Engineer: The target is an anti-sigma regulatory factor from Actinomycetota, possibly one domain of it: MEPSEIVLTIPGSPEFLRLARMAAADAASRVGLTYEEIDDLRIAVDELCFAVMGEDGTGAPLTLVYQIHPGAVSVSGSCPGGGLAPVQSELSRTIVAAVVDEHELGQREGTRCFRLLKRGTEQEANATG
The starting minibinder has 63 residues: MTKEEFEKYLARLYRANEEDMEYLKKTLPGVNKEFLDVMAERLPKLIAFAKELFREEQERENQ

Computed backbone of the complex, before any changes:
Amino acid sequence: MEPSEIVLTIPGSPEFLRLARMAAADAASRVGLTYEEIDDLRIAVDELCFAVMGEDGTGAPLTLVYQIHPGAVSVSGSCPGGGLAPVQSELSRTIVAAVVDEHELGQREGTRCFRLLKRGTEQEANATG
Amino acid sequence: MTKEEFEKYLARLYRANEEDMEYLKKTLPGVNKEFLDVMAERLPKLIAFAKELFREEQERENQ
Repeated sequence: MEPSEIVLTIPGSPEFLRLARMAAADAASRVGLTYEEIDDLRIAVDELCFAVMGEDGTGAPLTLVYQIHPGAVSVSGSCPGGGLAPVQSELSRTIVAAVVDEHELGQREGTRCFRLLKRGTEQEANATG
Repeated sequence: MTKEEFEKYLARLYRANEEDMEYLKKTLPGVNKEFLDVMAERLPKLIAFAKELFREEQERENQ
């Protein structure tokens, strides 16, 4: 069974990021993540969107893909970067690593991108062993 | 990261939280109450964590 997918394209500027954050919260709610985990995802999406967009944002299209898996949400984002690598402080990277299970930043063919994965605690409850 | 850059970073965290809480309160406050409570409880913890990370960074730069 293929995961449900939500694609959102918004202007790449800070004033539109609430849409990205609320779509993340909605996706997390659909998989049954706890409120704390939903808040974690909201925080991480905001950080990673700024990393690919840049602090000032150019308004260039920011495209987000939310994938809903059993017990997990993955989010990918991309924004044209003109060949420049994403800019993320060590502080931002550490915060994101603390709130999601996986995340990466990179660039592909002049486009800055990220991905993240957030798993629910029910998936991790069986890790005793 | 400079102190000025860090202060701007914190302001961004506060602003995002304020925007989201205002939206959630205006749209479906009864339904969103538990999530609003979680956001409010966790923001000071996130800010404290960010401040600790900044202090550790400053200590490394002084060595």
What does the site look like?

Analyst: It is mostly helical, with three kinds of surface. Target Glu36, Asp39, Asp40 and Glu47 are acidic; target Arg18, Arg21 and Arg42 are basic; target Ile43, Leu91, Ile95 and Ala98 are greasy. Two binder helices cover it. Structures and outcomes alike are computed, not measured: each effect comes from comparing how a structure prediction model scores the interfaces.

Engineer: The first step is p.Asn17Gln/Glu19Gln, both on helix 1 near the target's arginines. What happens?

Analyst: The double mutant comes out plainly ahead in the prediction and becomes the incumbent. Asn17 only grazes target Arg42, while Gln17 hydrogen-bonds to it, probably because its side chain is longer. At 19, a salt bridge with target Arg21 becomes a hydrogen bond. The two changes are not separated, so neither gets the credit alone.

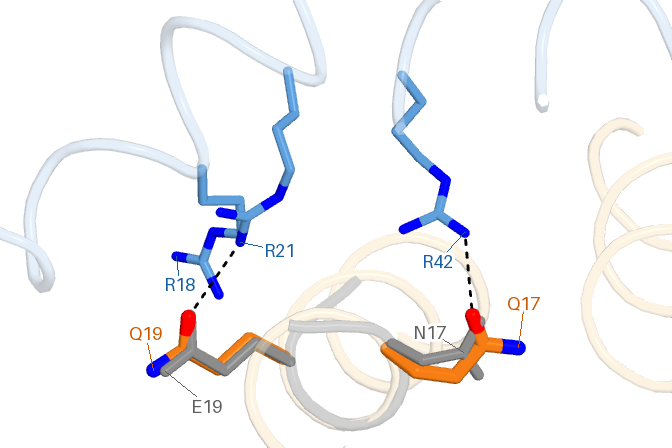
p.Asn17Gln and p.Glu19Gln near target Arg18, Arg21 and Arg42, with the old side chains gray, the new ones orange and the target's residues blue. Dashes in these pictures mark polar contacts in a single prediction; the discussion ignores those that don't recur across predictions.

Engineer: Next is p.Phe6Val/Leu53Glu. Phe6 lies on helix 1 and Leu53 on helix 2, both against the greasy patch.

Analyst: This pair is predicted to bind far more weakly, so the incumbent stands. Val6 still touches target Leu91. Leu53 rests on target Leu91, Thr94 and Ile95, but Glu53 keeps only Thr94. A charged side chain probably suits that greasy surface poorly, though the smaller Val6 may also contribute.

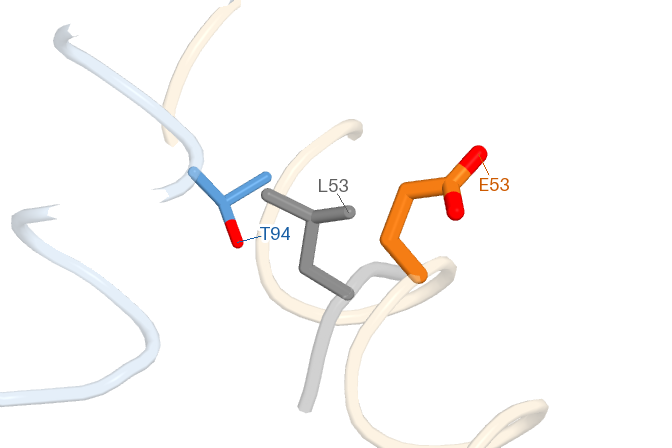
p.Leu53Glu near target Thr94, with the old binder laid onto the new pose.

Engineer: Then p.Gln17His/Asn32Tyr/Arg42Lys: one mutation on helix 1, two on helix 2. Lys42 keeps the positive charge.

Analyst: The modelled interaction gets much weaker, and none of the three is kept. The listed contacts don't explain it. His17 still hydrogen-bonds to target Arg42, residue 32 has no lasting target contact either way, and Lys42 keeps arginine's contacts with target Glu36, Asp39 and Asp40.

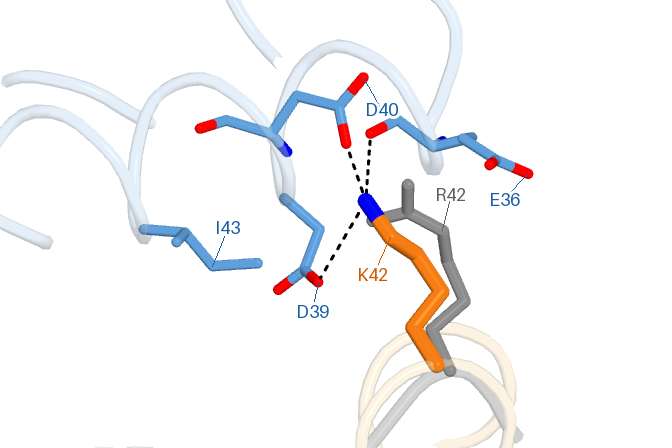
p.Arg42Lys near target Glu36, Asp39, Asp40 and Ile43.

Engineer: What about p.Arg42Pro/Leu46Gln/Glu57Ser, all on helix 2?

Analyst: It falls far behind in the prediction, and the incumbent stays. In the incumbent, binder Arg42 forms salt bridges with target Asp39 and Asp40, and Leu46 lies against target Ile43 and Ile95. The variant has no placement the model trusts, so its contacts can't be read. Proline tends to disrupt a helix, which may be part of the trouble.

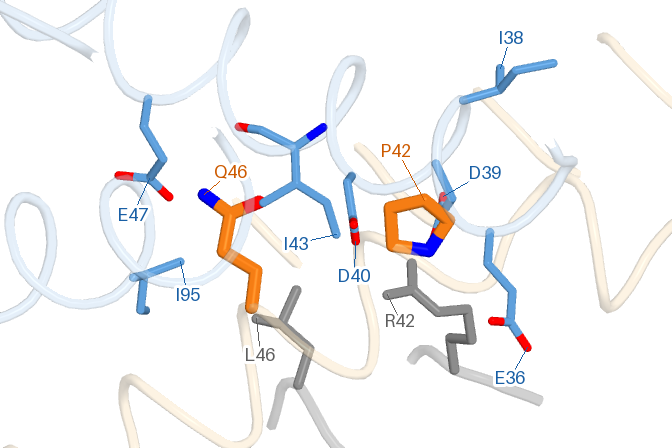
p.Arg42Pro and p.Leu46Gln laid onto the earlier design's pose, near target Glu36, Asp39, Asp40, Ile43 and Ile95.

Engineer: Now p.Phe35Leu/Arg42Gln, again on helix 2.

Analyst: These mutations are predicted to destabilize the complex severely, and neither is carried forward. Leu35 keeps target Tyr35 and Ile38 but loses Asp39. Gln42 keeps only packing against target Glu36. Gln is neutral, so it cannot form arginine's salt bridges with the aspartates, a likely part of the loss.

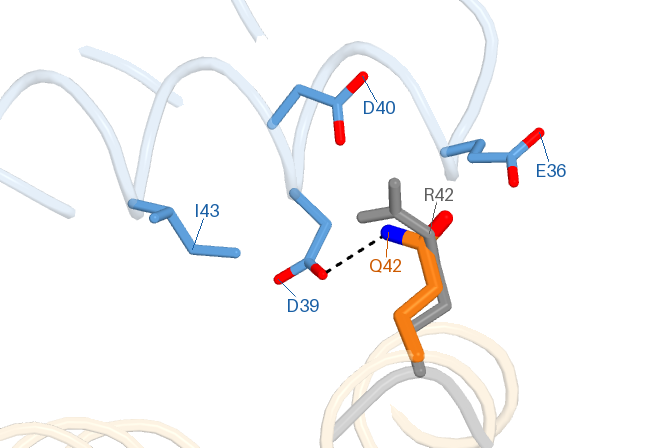
p.Arg42Gln near target Glu36, Asp39, Asp40 and Ile43.

Engineer: The next step is p.Lys25Glu/Val31Lys/Glu41Lys, on helix 1, the loop and helix 2. Do these residues meet the target?

Analyst: The triple mutant is predicted to bind plainly more tightly, and all three mutations join the incumbent. None of the positions has a lasting target contact, before or after. The contacts therefore leave the gain unexplained, and it can't be divided among the three.

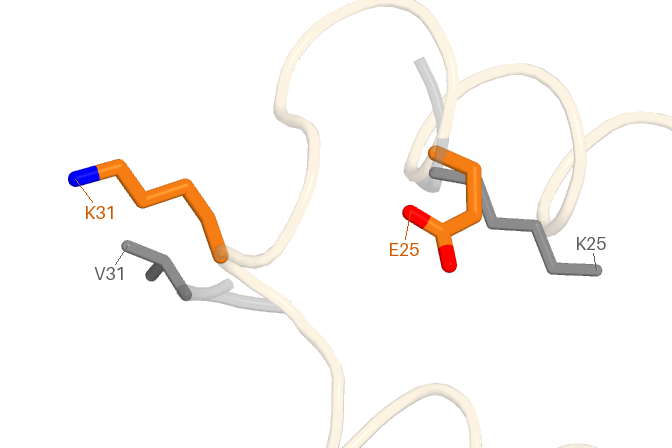
p.Lys25Glu and p.Val31Lys, with no target residue close enough to be drawn.

Engineer: And p.Leu36Val/Glu52Gln, two helix 2 positions?

Analyst: It comes out behind, by a plain margin, and the incumbent holds. Neither residue has a lasting target contact in either version, so the interface gives no reason for the loss.

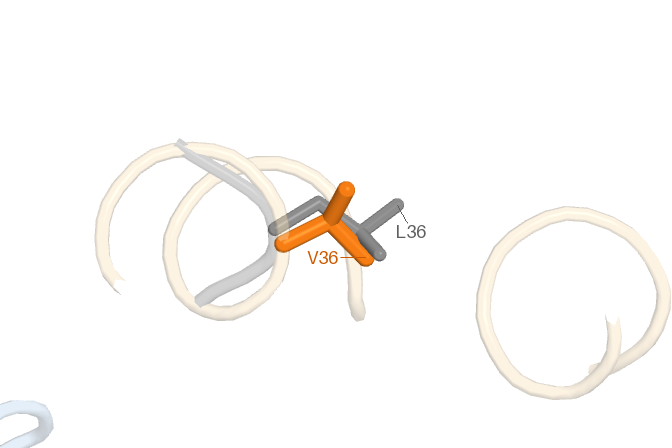
p.Leu36Val, with no target residue close enough to be drawn.

Engineer: Consider p.Glu18Ala/Gln19Glu on helix 1, which restores the starting residue at 19.

Analyst: The prediction barely moves, so the incumbent is unchanged. Residue 18 has no lasting target contact, while Glu19 swaps a hydrogen bond to target Arg21 for a salt bridge. Both side chains can plausibly satisfy an arginine.

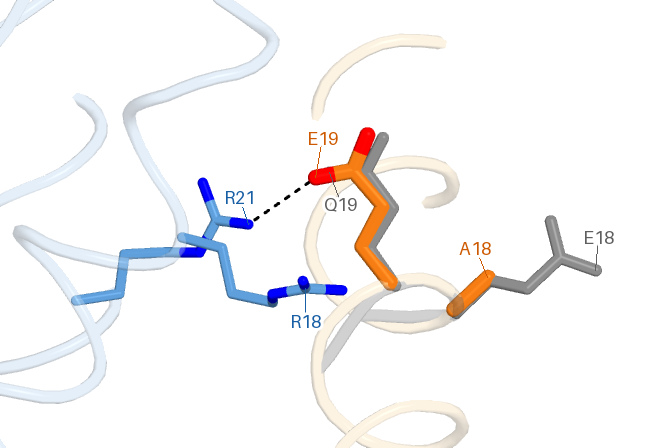
p.Gln19Glu and p.Glu18Ala near target Arg18 and Arg21.

Engineer: What does p.Glu18Ala do alongside p.Leu43His, on helix 2?

Analyst: The two designs are level in the prediction, and neither mutation is adopted. Positions 18 and 43 both lack lasting target contacts before and after, which fits the flat result.

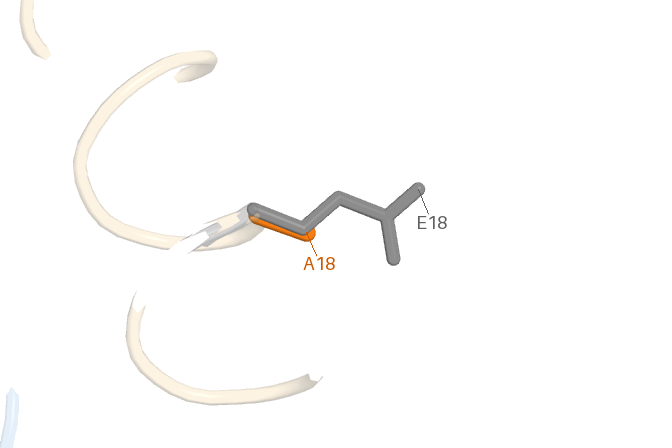
p.Glu18Ala, with no target residue close enough to be drawn.

Engineer: Next, p.Gln19Ser/Leu24Ile/Ala50Asp: two mutations on helix 1 and one on helix 2.

Analyst: The modelled interaction weakens sharply, leaving the incumbent in place. Ser19 hydrogen-bonds to target Arg18 instead of Arg21, and Ile24 still rests on target Met22. Residue 50 grazes target Leu91 and Ile95 either way, but nearby binder Leu46 loses Ile95. A charge beside greasy residues may be costly, though the three mutations aren't separated.

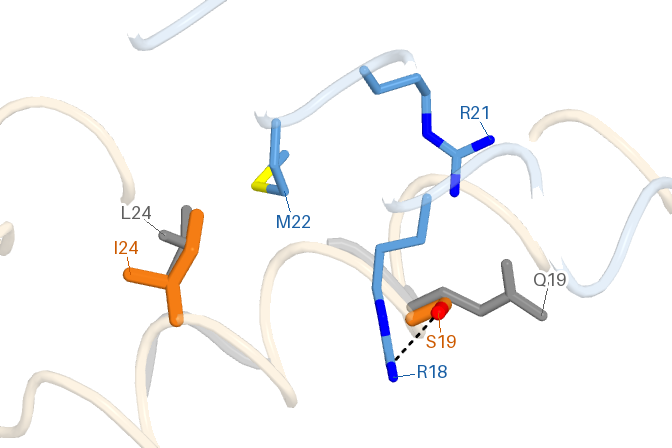
p.Gln19Ser and p.Leu24Ile near target Arg18, Arg21 and Met22.

Engineer: How does p.Leu13Ala/Asp20Ser/Arg42Met fare, with the first two on helix 1 and the third on helix 2?

Analyst: Very badly: it is predicted to bind far more weakly, and the incumbent stays. Asp20 normally forms salt bridges with target Arg21 and Arg42, while binder Arg42 pairs with target Asp39 and Asp40. The mutations remove both charges, a plausible cause, but the model reaches no trustworthy pose to confirm it.

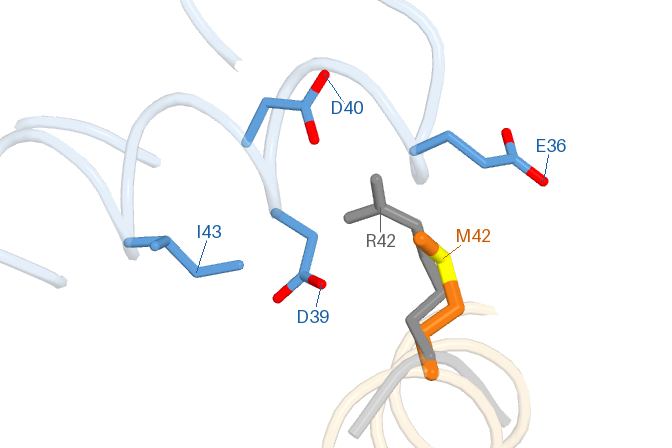
p.Arg42Met laid onto the earlier design's pose, near target Glu36, Asp39, Asp40 and Ile43.

Engineer: Then p.Lys8Gln/Arg15Tyr/Gln17Ala, all on helix 1.

Analyst: This one is predicted to destabilize the complex, plainly though not drastically, so nothing changes in the incumbent. Gln17's hydrogen bond to target Arg42 shrinks to a glancing touch, since alanine has no polar side chain to offer. Residue 8 also loses a slight contact with target Glu55. Residue 15 has no lasting contact in either version.

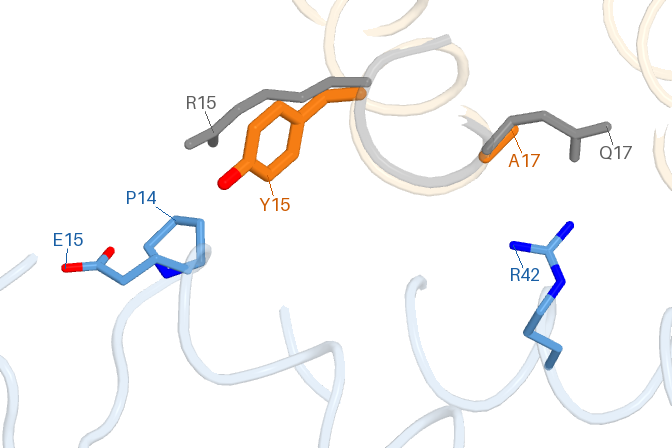
p.Gln17Ala and p.Arg15Tyr near target Pro14, Glu15 and Arg42.

Engineer: Now p.Gln19Glu with p.Leu36Val.

Analyst: The pair lands plainly behind the incumbent, which remains. Glu19 again trades the hydrogen bond to target Arg21 for a salt bridge, a swap that came with no change beside p.Glu18Ala. That points suspicion at Val36, although it has no lasting target contact and the pair isn't split here.

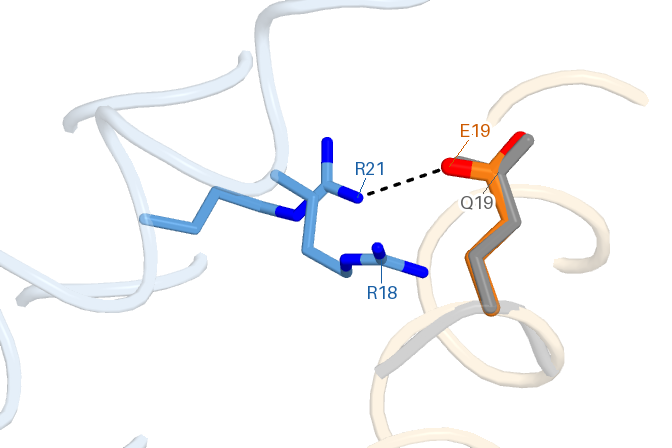
p.Gln19Glu near target Arg18 and Arg21.

Engineer: What about p.Tyr9Ile/Ala50Trp, one on each helix at the greasy patch?

Analyst: A large loss is predicted, and the incumbent is kept. Tyr9 hydrogen-bonds to target Glu47 and also covers Leu91 and Ile95; Ile9 keeps only Leu91. Isoleucine has no polar group to offer Glu47. Trp50 gains target Ile95, but binder Leu46 and Phe49 both lose it, so either mutation could be responsible.

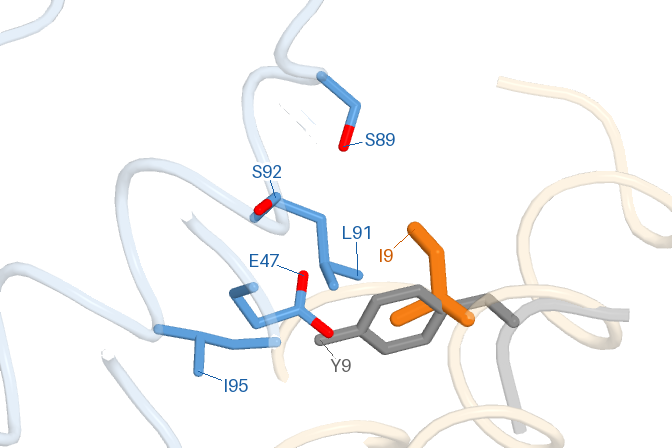
p.Tyr9Ile near target Glu47, Ser89, Leu91, Ser92 and Ile95.

Engineer: Next comes p.Phe6Tyr/Phe49Glu, again one on each helix.

Analyst: The complex is predicted to be much less stable, and neither mutation is retained. Tyr6 still rests on target Leu91. Glu49, however, loses Phe49's contact with target Ile95, as might be expected when a charge replaces a greasy ring. Binder Arg42 also loses its salt bridge with target Asp39.

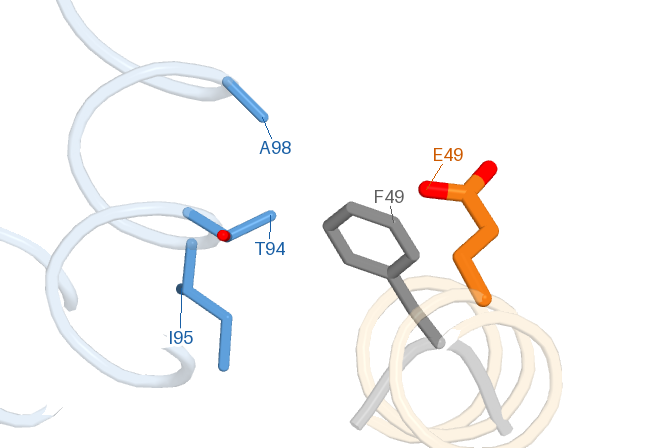
p.Phe49Glu near target Thr94, Ile95 and Ala98.

Engineer: And p.Gln19Glu/Leu43His?

Analyst: No real difference appears in the prediction, so the incumbent stands. Target Arg21 again gets a salt bridge in place of a hydrogen bond, and residue 43 still lacks a lasting target contact.

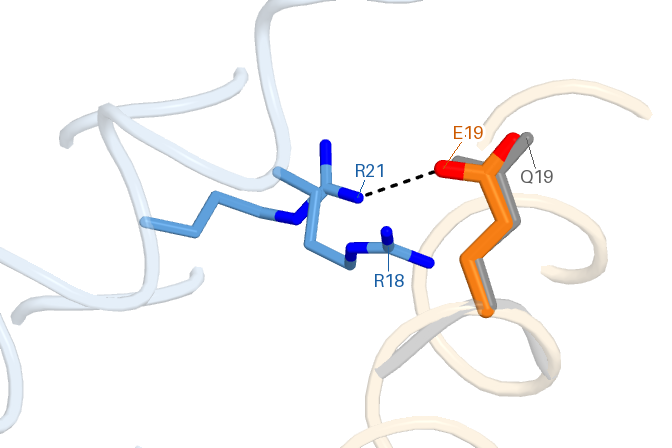
p.Gln19Glu near target Arg18 and Arg21.

Engineer: Turning to helix 2, what does p.Phe35Tyr/Met39His do?

Analyst: It trails the incumbent by a wide margin in the prediction, and is dropped. The contacts don't show why. Tyr35 keeps target Tyr35, Ile38 and Asp39, and His39 even gains hydrogen bonds to target Asp39 and Arg42. More contacts need not mean a better predicted interface.

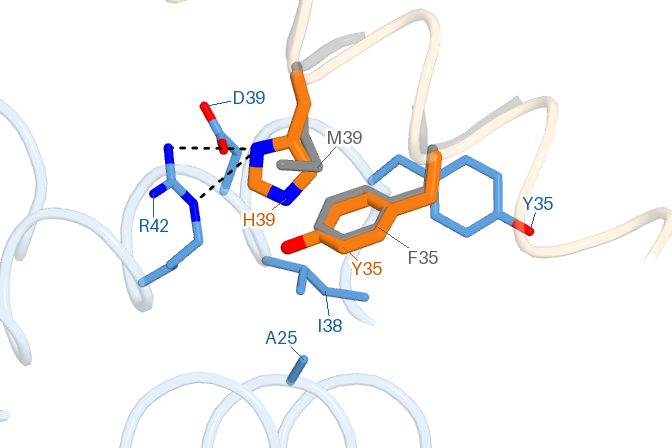
p.Phe35Tyr and p.Met39His near target Tyr35, Ile38, Asp39 and Arg42.

Engineer: Finally for this position, p.Phe35Tyr is joined by p.Tyr9Thr on helix 1 and p.Arg42Val on helix 2.

Analyst: Predicted binding is far weaker, so the incumbent is untouched. Tyr35 holds its contacts, but Thr9 loses target Glu47 and Ile95, and Val42 only grazes Glu36 and Asp39. An uncharged valine can't replace arginine's salt bridges, a likely contributor among three mutations.

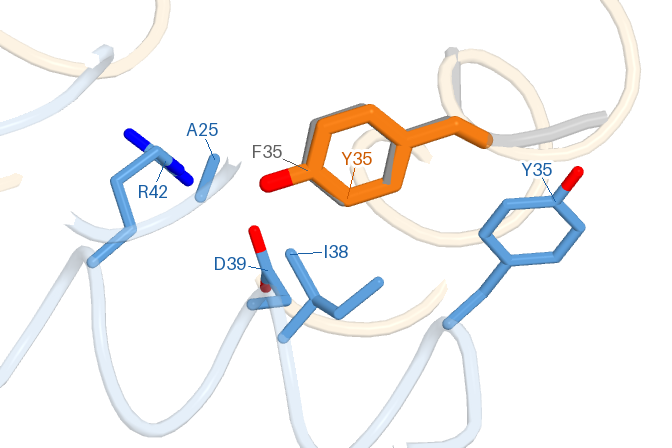
p.Phe35Tyr near target Tyr35, Ile38, Asp39 and Arg42.

Engineer: Which design is the overall best?

Analyst: The one carrying p.Asn17Gln/Glu19Gln/Lys25Glu/Val31Lys/Glu41Lys, predicted to bind far more tightly than the start. Whether it really binds is unknown. Its sequence is: MTKEEFEKYLARLYRAQEQDMEYLEKTLPGKNKEFLDVMAKRLPKLIAFAKELFREEQERENQ

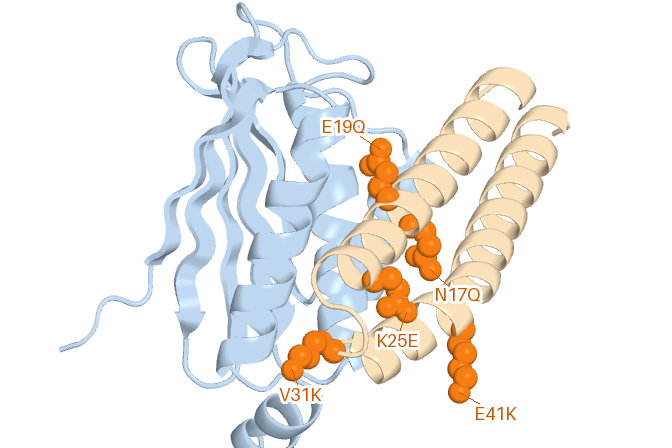
The whole final complex, with the target pale blue, the binder pale orange and the side chains that differ from the start as orange spheres.

Engineer: So what does this target want from a binder?

Analyst: The predictions favor matching its three surfaces. Against target Leu91 and Ile95, they favor keeping Phe6, Tyr9, Leu46, Phe49 and Leu53. Tyr9 also offers a polar group to target Glu47. Acidic residues at 49, 50 or 53 appear only in steps with large losses, as does a bulky Trp50.

Facing target Asp39 and Asp40, arginine at 42 is the safest choice. Every replacement tried there, even lysine, comes with a large loss, though always alongside other mutations. Phe35 is similar: Leu and Tyr both appear only in large losses.

Near the target's arginines, Asp20 supplies a useful charge, and 17 seems to want a polar side chain long enough to reach. Position 19 accepts Gln or Glu about equally in the later steps.

Away from the contacts, keep Leu36, since Val36 appears in two plain losses. Positions 18 and 43 look tolerant of the changes tried. The charge changes at 25, 31 and 41 help as a set, for reasons the contacts don't reveal.